User: The target is bacterial Peptidase E: MNALFSLFALFSFHEFYVSTSYMEYNNKRQSIEVQKKIFFDDFEIALRKYTGNEYFDIVNSNQDTINLYIDEYLSNNFSLSVNNKSTKLNYLGHEYKNGVIHCFFEFLKIKKISSLEIRDLCLISNFEEQENLIYFEKDNKLSTLKINVSELSAKIEF

The starting minibinder is: SLDELNAGDAEIVRGLIARARELGIDTEEFEFDEDDDSDLEPFDLESMSDDEIMALKIIRLPRIRIELLREINAAQ

Predicted starting complex, target first:
């Protein structure tokens, strides 16, 4: 058995624990619109643990089942407070392309934003090295935030 | 690397447009040119990282994706 080969594989896994969230305030629709990108294999591990369905296949399962699992997971692990009040996540769907799950969701009925707090627990209980990067655009200004095990939420004042 | 996460965004929009057409949705308003950066003019791009510039490009595409998904979800 070549122990050096096994060590190589371990180091490769550590370099891929990242997700990204691309967020925009749409003033016309009074919504914060989100696309979240998660590596499919990382998300599959998280959803198997979350649902207890150890055979769940995030790529090839029934699409209604995949959407149900993603909706429930995101609704409980991604939260937004606007002006110190919680908002409800409205899940819209997902797409799979090139090893990445793209999740689309929104937060509705947001008339103005004085403060925004984002809490993103996604995959953090599964991977110690998980980094959740957030890009939020409002009024042609981009905010960049990083969430990880050391800091589970980030706040923006306007 | 964020390059692995950021591959395929335009292809997802094109796939959503194709699916909408199969459902009989008018897709003319969703056509886009991925090389058109005119939406970025208000931003001070010289002060931004490459990852931040890419994030702006991705954010500007989600309007199309969100509207397409709303239309598709309503039609199914």

Nothing here comes from a binding experiment; every structure and effect is a prediction.

What would you expect the binder substitution R60H to do to binding strength, if anything?

Advisor: Probably nothing. R60, in the binder's third helix, forms a salt bridge with target E137 and a hydrogen bond to target N140. Histidine, shorter and mostly neutral, keeps only a hydrogen bond to E137, which appears to be enough. The starting design remains the baseline.

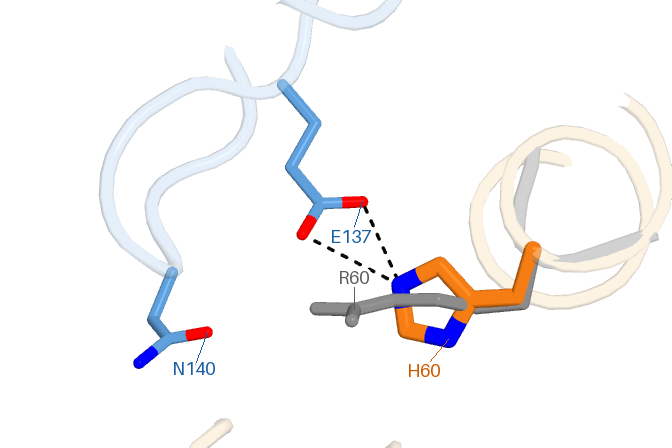
R60H beside target E137 and N140, with the old side chain in gray, the new one in orange and target residues in blue. Throughout, dashed lines are the polar contacts of just the one model drawn; the description keeps to bonds found in a majority of the models.

User: Does D9F sacrifice binding strength?

Advisor: Yes, the predicted loss is large. D9, in the first helix, pairs its negative charge with target K37 and hydrogen-bonds to target Q35. Phenylalanine can make neither bond. This design has no reliable modelled placement on the target, so its new contacts cannot be described, and D9 stays.

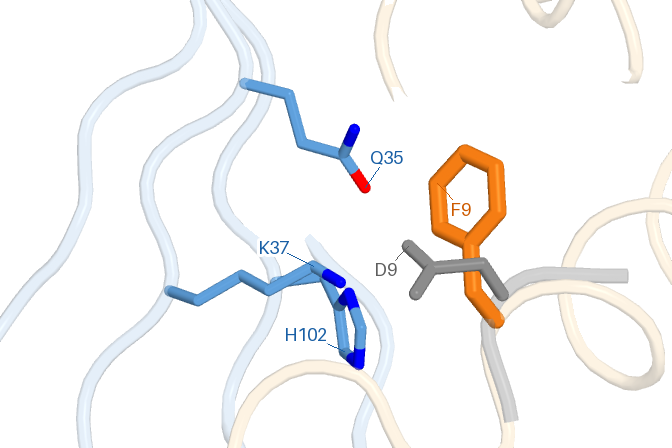
D9F with target Q35, K37 and H102.

User: What would you expect if L56F were applied to the binder?

Advisor: Weaker binding, likely. L56, in the third helix, rests against target L142. Phenylalanine keeps that contact and reaches target E137 and N140, but binder P42, F43 and M48 lose their respective contacts with target N140, E137 and L142. The ring may be crowding out its own neighbors, so the baseline keeps leucine.

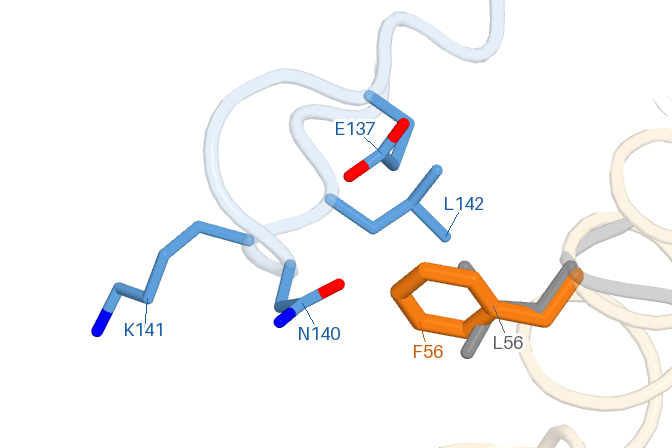
L56F with target E137, N140, K141 and L142.

User: Would F43I be a step backward?

Advisor: Yes, predicted binding worsens. From a binder loop, F43 lies against target E137, N140 and K141. Isoleucine reaches only N140, which binder P42 no longer touches. Binder L56 picks up E137, but that apparently cannot replace the broad face of the ring. F43 stays.

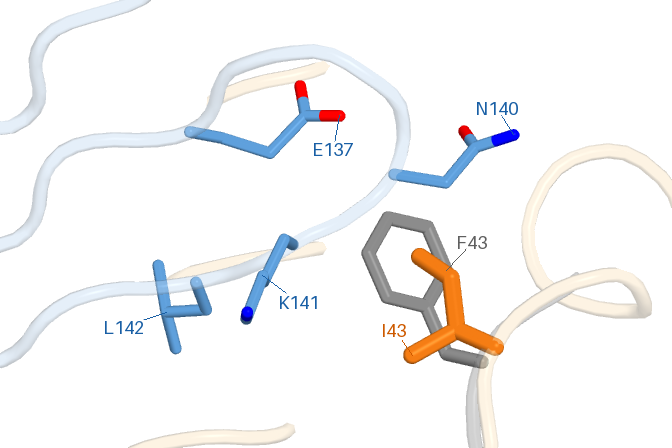
F43I with target E137, N140, K141 and L142.

User: What might E67F do to the strength of binding?

Advisor: Probably weaken it. E67, in the third helix, lies alongside target R29 and forms a salt bridge with it. Phenylalanine finds no lasting partner, and binder L16 also loses touch with target E95. Giving up a charge pair for an unused hydrophobic ring is the likely cost, and the glutamate is retained.

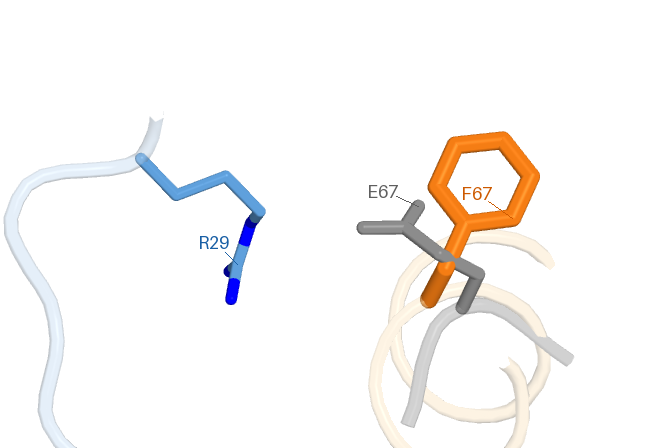
E67F with target R29.

User: Does I59N cost any binding strength?

Advisor: Yes, it is predicted to. I59, in the third helix, nestles among target Y22, E24, Y135 and E137. The small, polar asparagine holds none of them consistently. Other contacts rearrange: binder L61 meets E24 and E137, while binder L5 loses its backbone hydrogen bond to target K37. Position 59 seems to need hydrophobic bulk to seat the helix, so the baseline is unchanged.

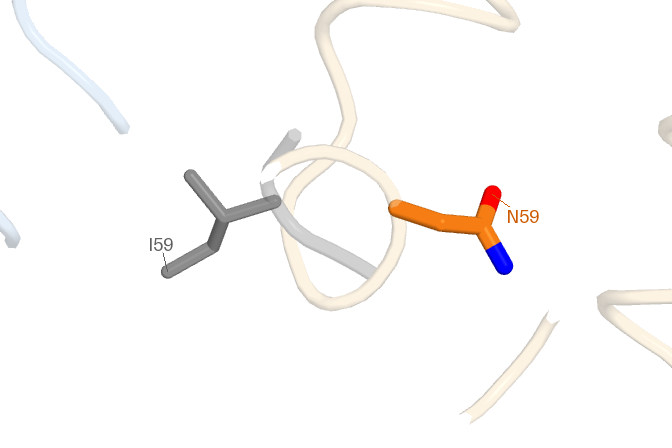
I59N, with the old binder laid onto the new pose and no target residue near enough to draw.

User: What would you expect from L69Y?

Advisor: Expect roughly unchanged binding. L69, late in the third helix, leans on target F104. Tyrosine does too, while also touching target G93 and E95 and hydrogen-bonding to E95 and the backbone of target H94. Binder D9 loses its bond to target Q35. The new polar bonds may only repay the cost of displacing water, and the substitution is not adopted.

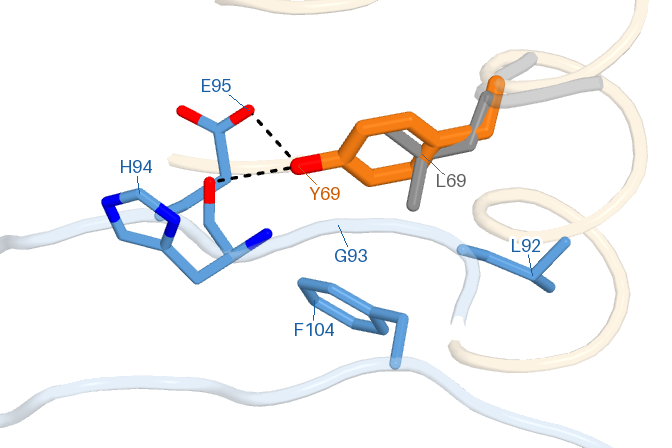
L69Y with target L92, G93, H94, E95 and F104.

User: Would D9S set this binder back?

Advisor: Yes, by a long way in the prediction. Serine still hydrogen-bonds to target K37, but the salt bridge and the bond to target Q35 are gone, and binder N6 also lets go of K37. A neutral hydrogen bond seems a poor replacement for aspartate's charge, so D9 remains.

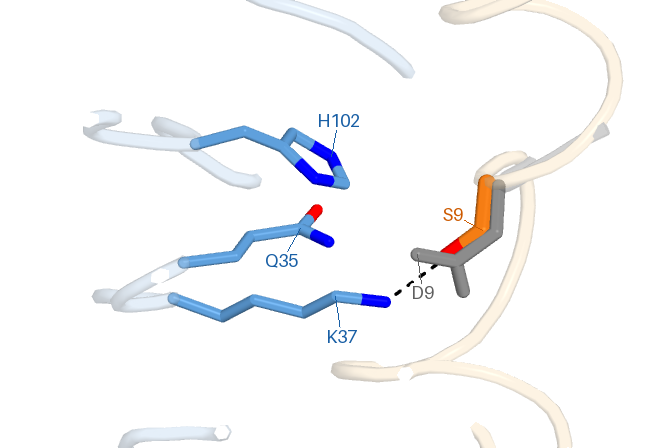
D9S with target Q35, K37 and H102.

User: How would you expect F43M to affect binding, if at all?

Advisor: It probably weakens it greatly. Methionine keeps this loop position against target N140 and K141 but misses E137. Binder L56 also comes away from target L142, and binder L16 from target E95. Both replacements suggest that the flat, rigid ring matters, although the contacts do not explain why methionine fares worse than isoleucine. F43 is kept.

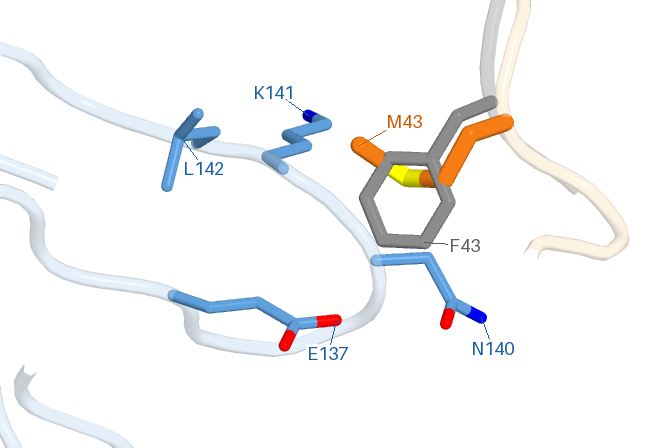
F43M with target E137, N140, K141 and L142.

User: Does I12M sacrifice binding strength?

Advisor: No, predicted strength is preserved. I12, in the first helix, sits against target E95, K97 and H102. Methionine covers the same residues and extends to target F104. Elsewhere binder L2 gains target V18, and binder D9 loses its bond to target Q35. Either hydrophobic side chain seems to fit, and with no clear gain the baseline keeps isoleucine.

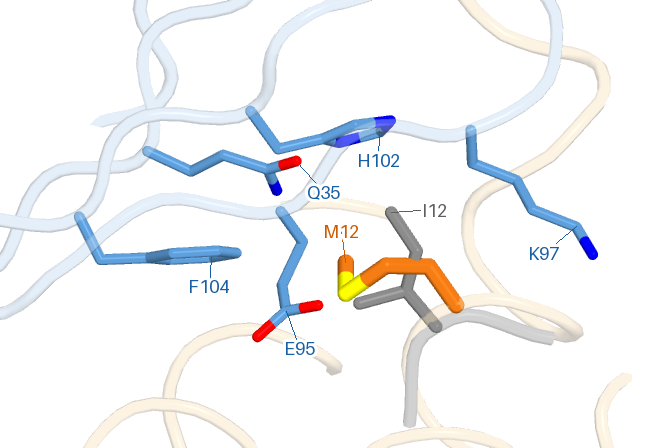
I12M with target Q35, E95, K97, H102 and F104.

User: What would you expect if the binder carried A55Y?

Advisor: Expect weaker binding. A55, in the third helix, fits against target Y22 and Y135. Tyrosine keeps both and adds target L142, but binder N6 and I58 lose their hold on Y22, and binder L5 loses its backbone bond to target K37. The space probably suits a small residue, with a ring pushing nearby contacts apart. Alanine stays.

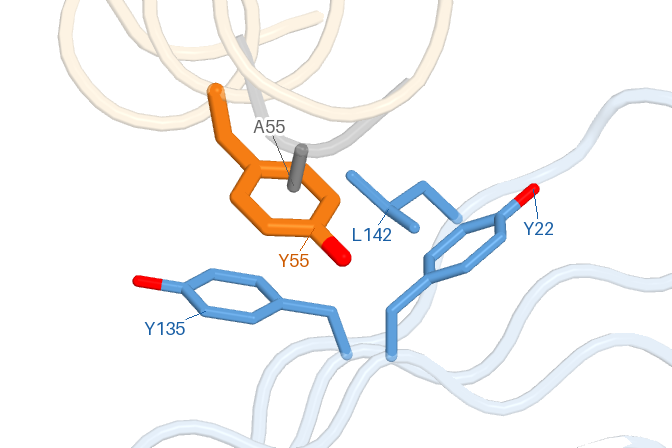
A55Y with target Y22, Y135 and L142.

User: Would D9K be a step backward?

Advisor: Yes, predicted binding worsens sharply, and the binder has no dependable modelled position. Lysine puts a positive charge where aspartate pairs with target K37, so repulsion is plausible. With aromatic, neutral polar and positive replacements all faring badly, the negative charge looks like the key feature, and the baseline retains it.

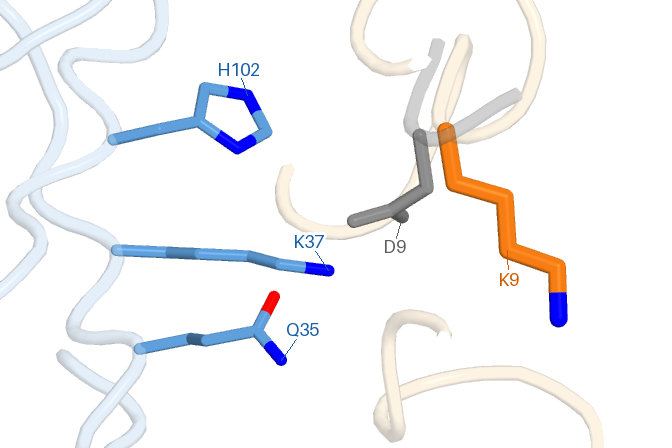
D9K with target Q35, K37 and H102.

User: What would you expect A7Q to do to binding strength?

Advisor: Probably strengthen it. A7, in the loop before the first helix, only grazes target N98. Glutamine brushes N98 and target H102 without forming a firm contact, while binder L16 loses target E95. These contacts do not explain the gain. The design with Q7 becomes the baseline.

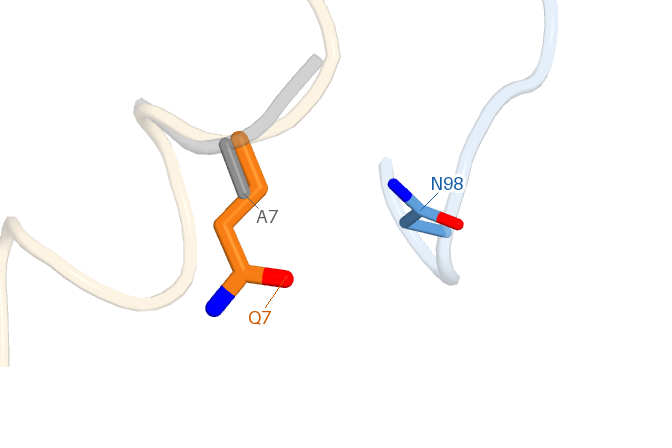
A7Q with target N98.

User: Does P62L give up binding strength?

Advisor: No, predicted strength improves. P62, in the third helix, makes only glancing contact with target Q35. Leucine settles against target E24, E33, V34 and Q35, and binder R63 now lies against E24 as well. Binder N6 loses its bond to target K37, and binder R60 its bonds to target E24 and N140. Leucine probably outweighs those losses by filling unused space, and replacing proline may also steady the helix. L62 joins Q7 in the baseline.

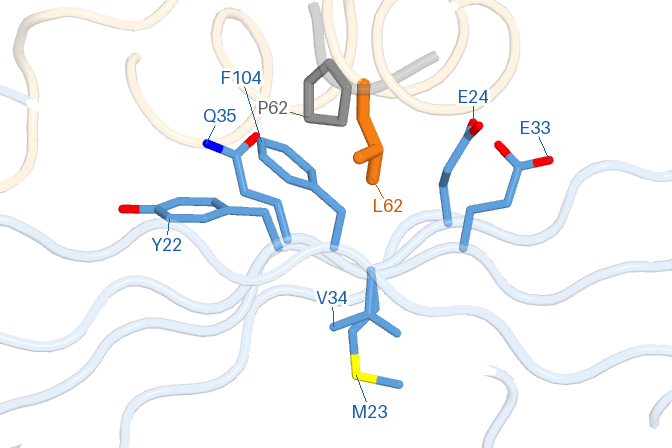
P62L with target Y22, M23, E24, E33, V34, Q35 and F104.

User: What would you expect on adding G15R?

Advisor: Expect about the same binding. G15, in the first helix, has no regular target partner. Arginine forms a salt bridge with target E95 and a hydrogen bond to the backbone of target Y96, but also comes close to the positive target K97. Attraction and repulsion may cancel, and the baseline keeps glycine.

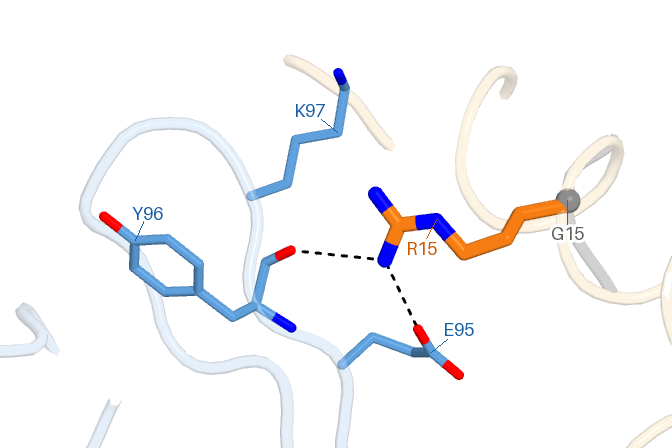
G15R with target E95, Y96 and K97.

User: Would R65A be a step backward for this binder?

Advisor: No, it is a predicted step forward. R65, in the third helix, hydrogen-bonds to target Q35 and rests on target F104. Alanine keeps only the F104 contact. Binder N6 regains its bond to target K37 and binder R60 forms a salt bridge with target E137, while binder D9 loses target Q35 and binder I59 loses target Y135. Removing a long, charged side chain beside an aromatic surface may let the binder settle more comfortably. A65 enters the baseline.

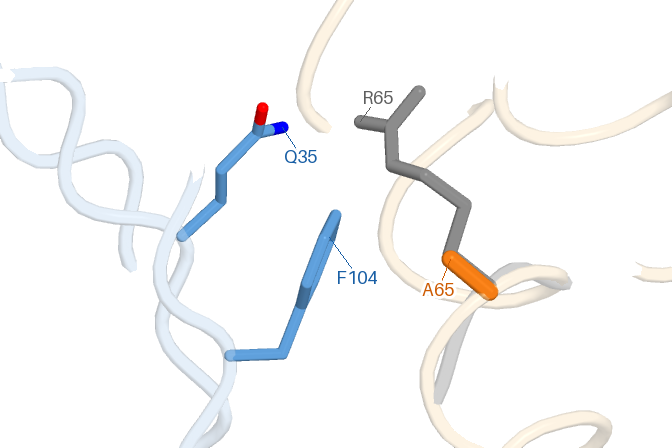
R65A with target Q35 and F104.

User: What change in binding, if any, would you expect from I59F?

Advisor: Probably none. In the baseline, I59 touches target Y22, E24 and E137. Phenylalanine adds target M23, Y135 and L142, but binder F43, L56 and I58 lose target E137, L142 and K37 respectively. The ring seems to supply the hydrophobic bulk that asparagine lacks, while gaining ground at its neighbors' expense. Isoleucine stays.

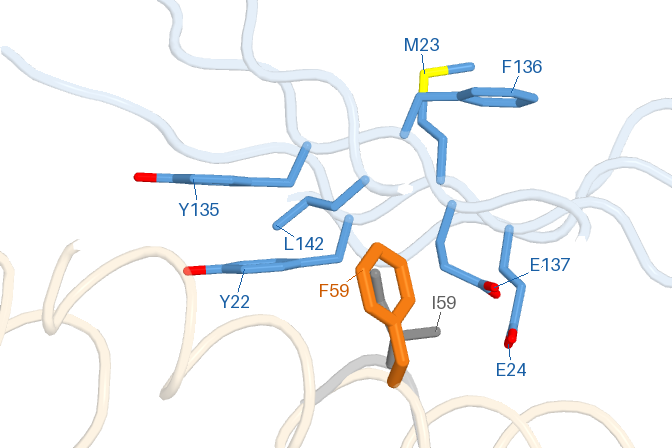
I59F with target Y22, M23, E24, Y135, F136, E137 and L142.

User: Does I66M sacrifice binding strength?

Advisor: No, modelled strength holds steady. I66, in the third helix, lies against target E33, L92 and F104. Methionine keeps these and reaches target E106, while binder E67 moves near the similarly negative target E33. The patch appears to accept either hydrophobic shape, and the baseline is unchanged.

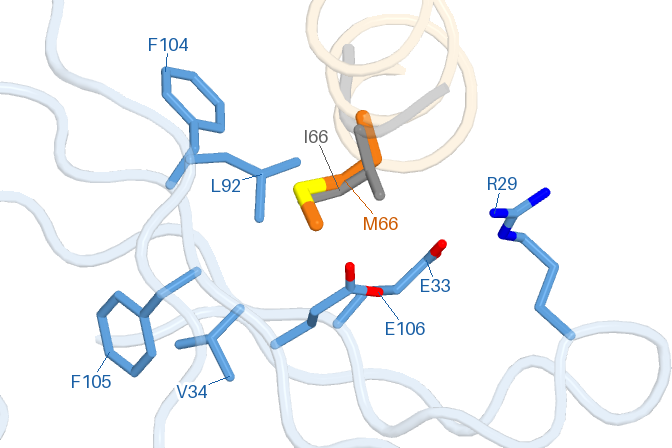
I66M with target R29, E33, V34, L92, F104, F105 and E106.

User: Which design is best overall, and what does this target want from a binder?

Advisor: The best carries A7Q, P62L and R65A. It is predicted to bind far better than the starting design, with a confidently modelled interface. Its sequence is: SLDELNQGDAEIVRGLIARARELGIDTEEFEFDEDDDSDLEPFDLESMSDDEIMALKIIRLLRIAIELLREINAAQ

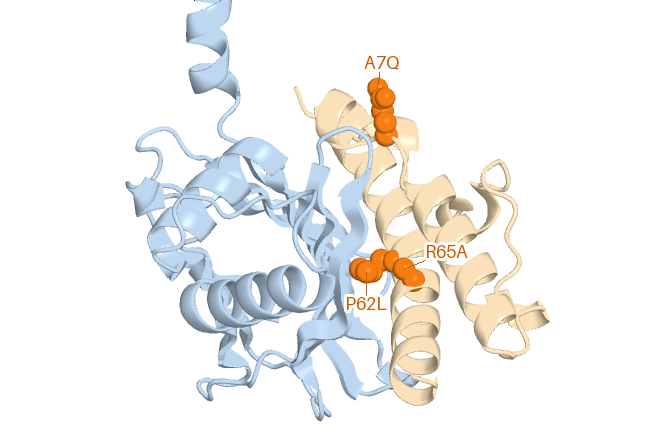
The final complex, with the target in pale blue, the binder in pale orange and side chains that differ from the start as orange spheres.

The predictions favor aspartate at binder position 9, paired with target K37, and glutamate at 67, paired with target R29. The charge of D9 seems to matter more than its bond to target Q35, which the best design does without. They also favor phenylalanine at 43, spread across target E137, N140 and K141.

Along the third helix, they favor hydrophobic side chains sized to the space: alanine at 55 against target Y22 and Y135, leucine at 56 against target L142, and isoleucine or phenylalanine at 59 against target Y22, E24 and E137. Leucine at 62, alanine at 65 and isoleucine at 66 cover the surface around target F104. Glutamine at 7 is preferred for unclear reasons, while positions 12, 15, 60, 66 and 69 tolerate the alternatives tried without benefit.

The predictions argue against removing the acids at 9 and 67, replacing the ring at 43, putting a small polar residue at 59, or forcing aromatic rings into 55 and 56. A larger side chain's extra contacts offer little here when neighboring binder residues lose theirs.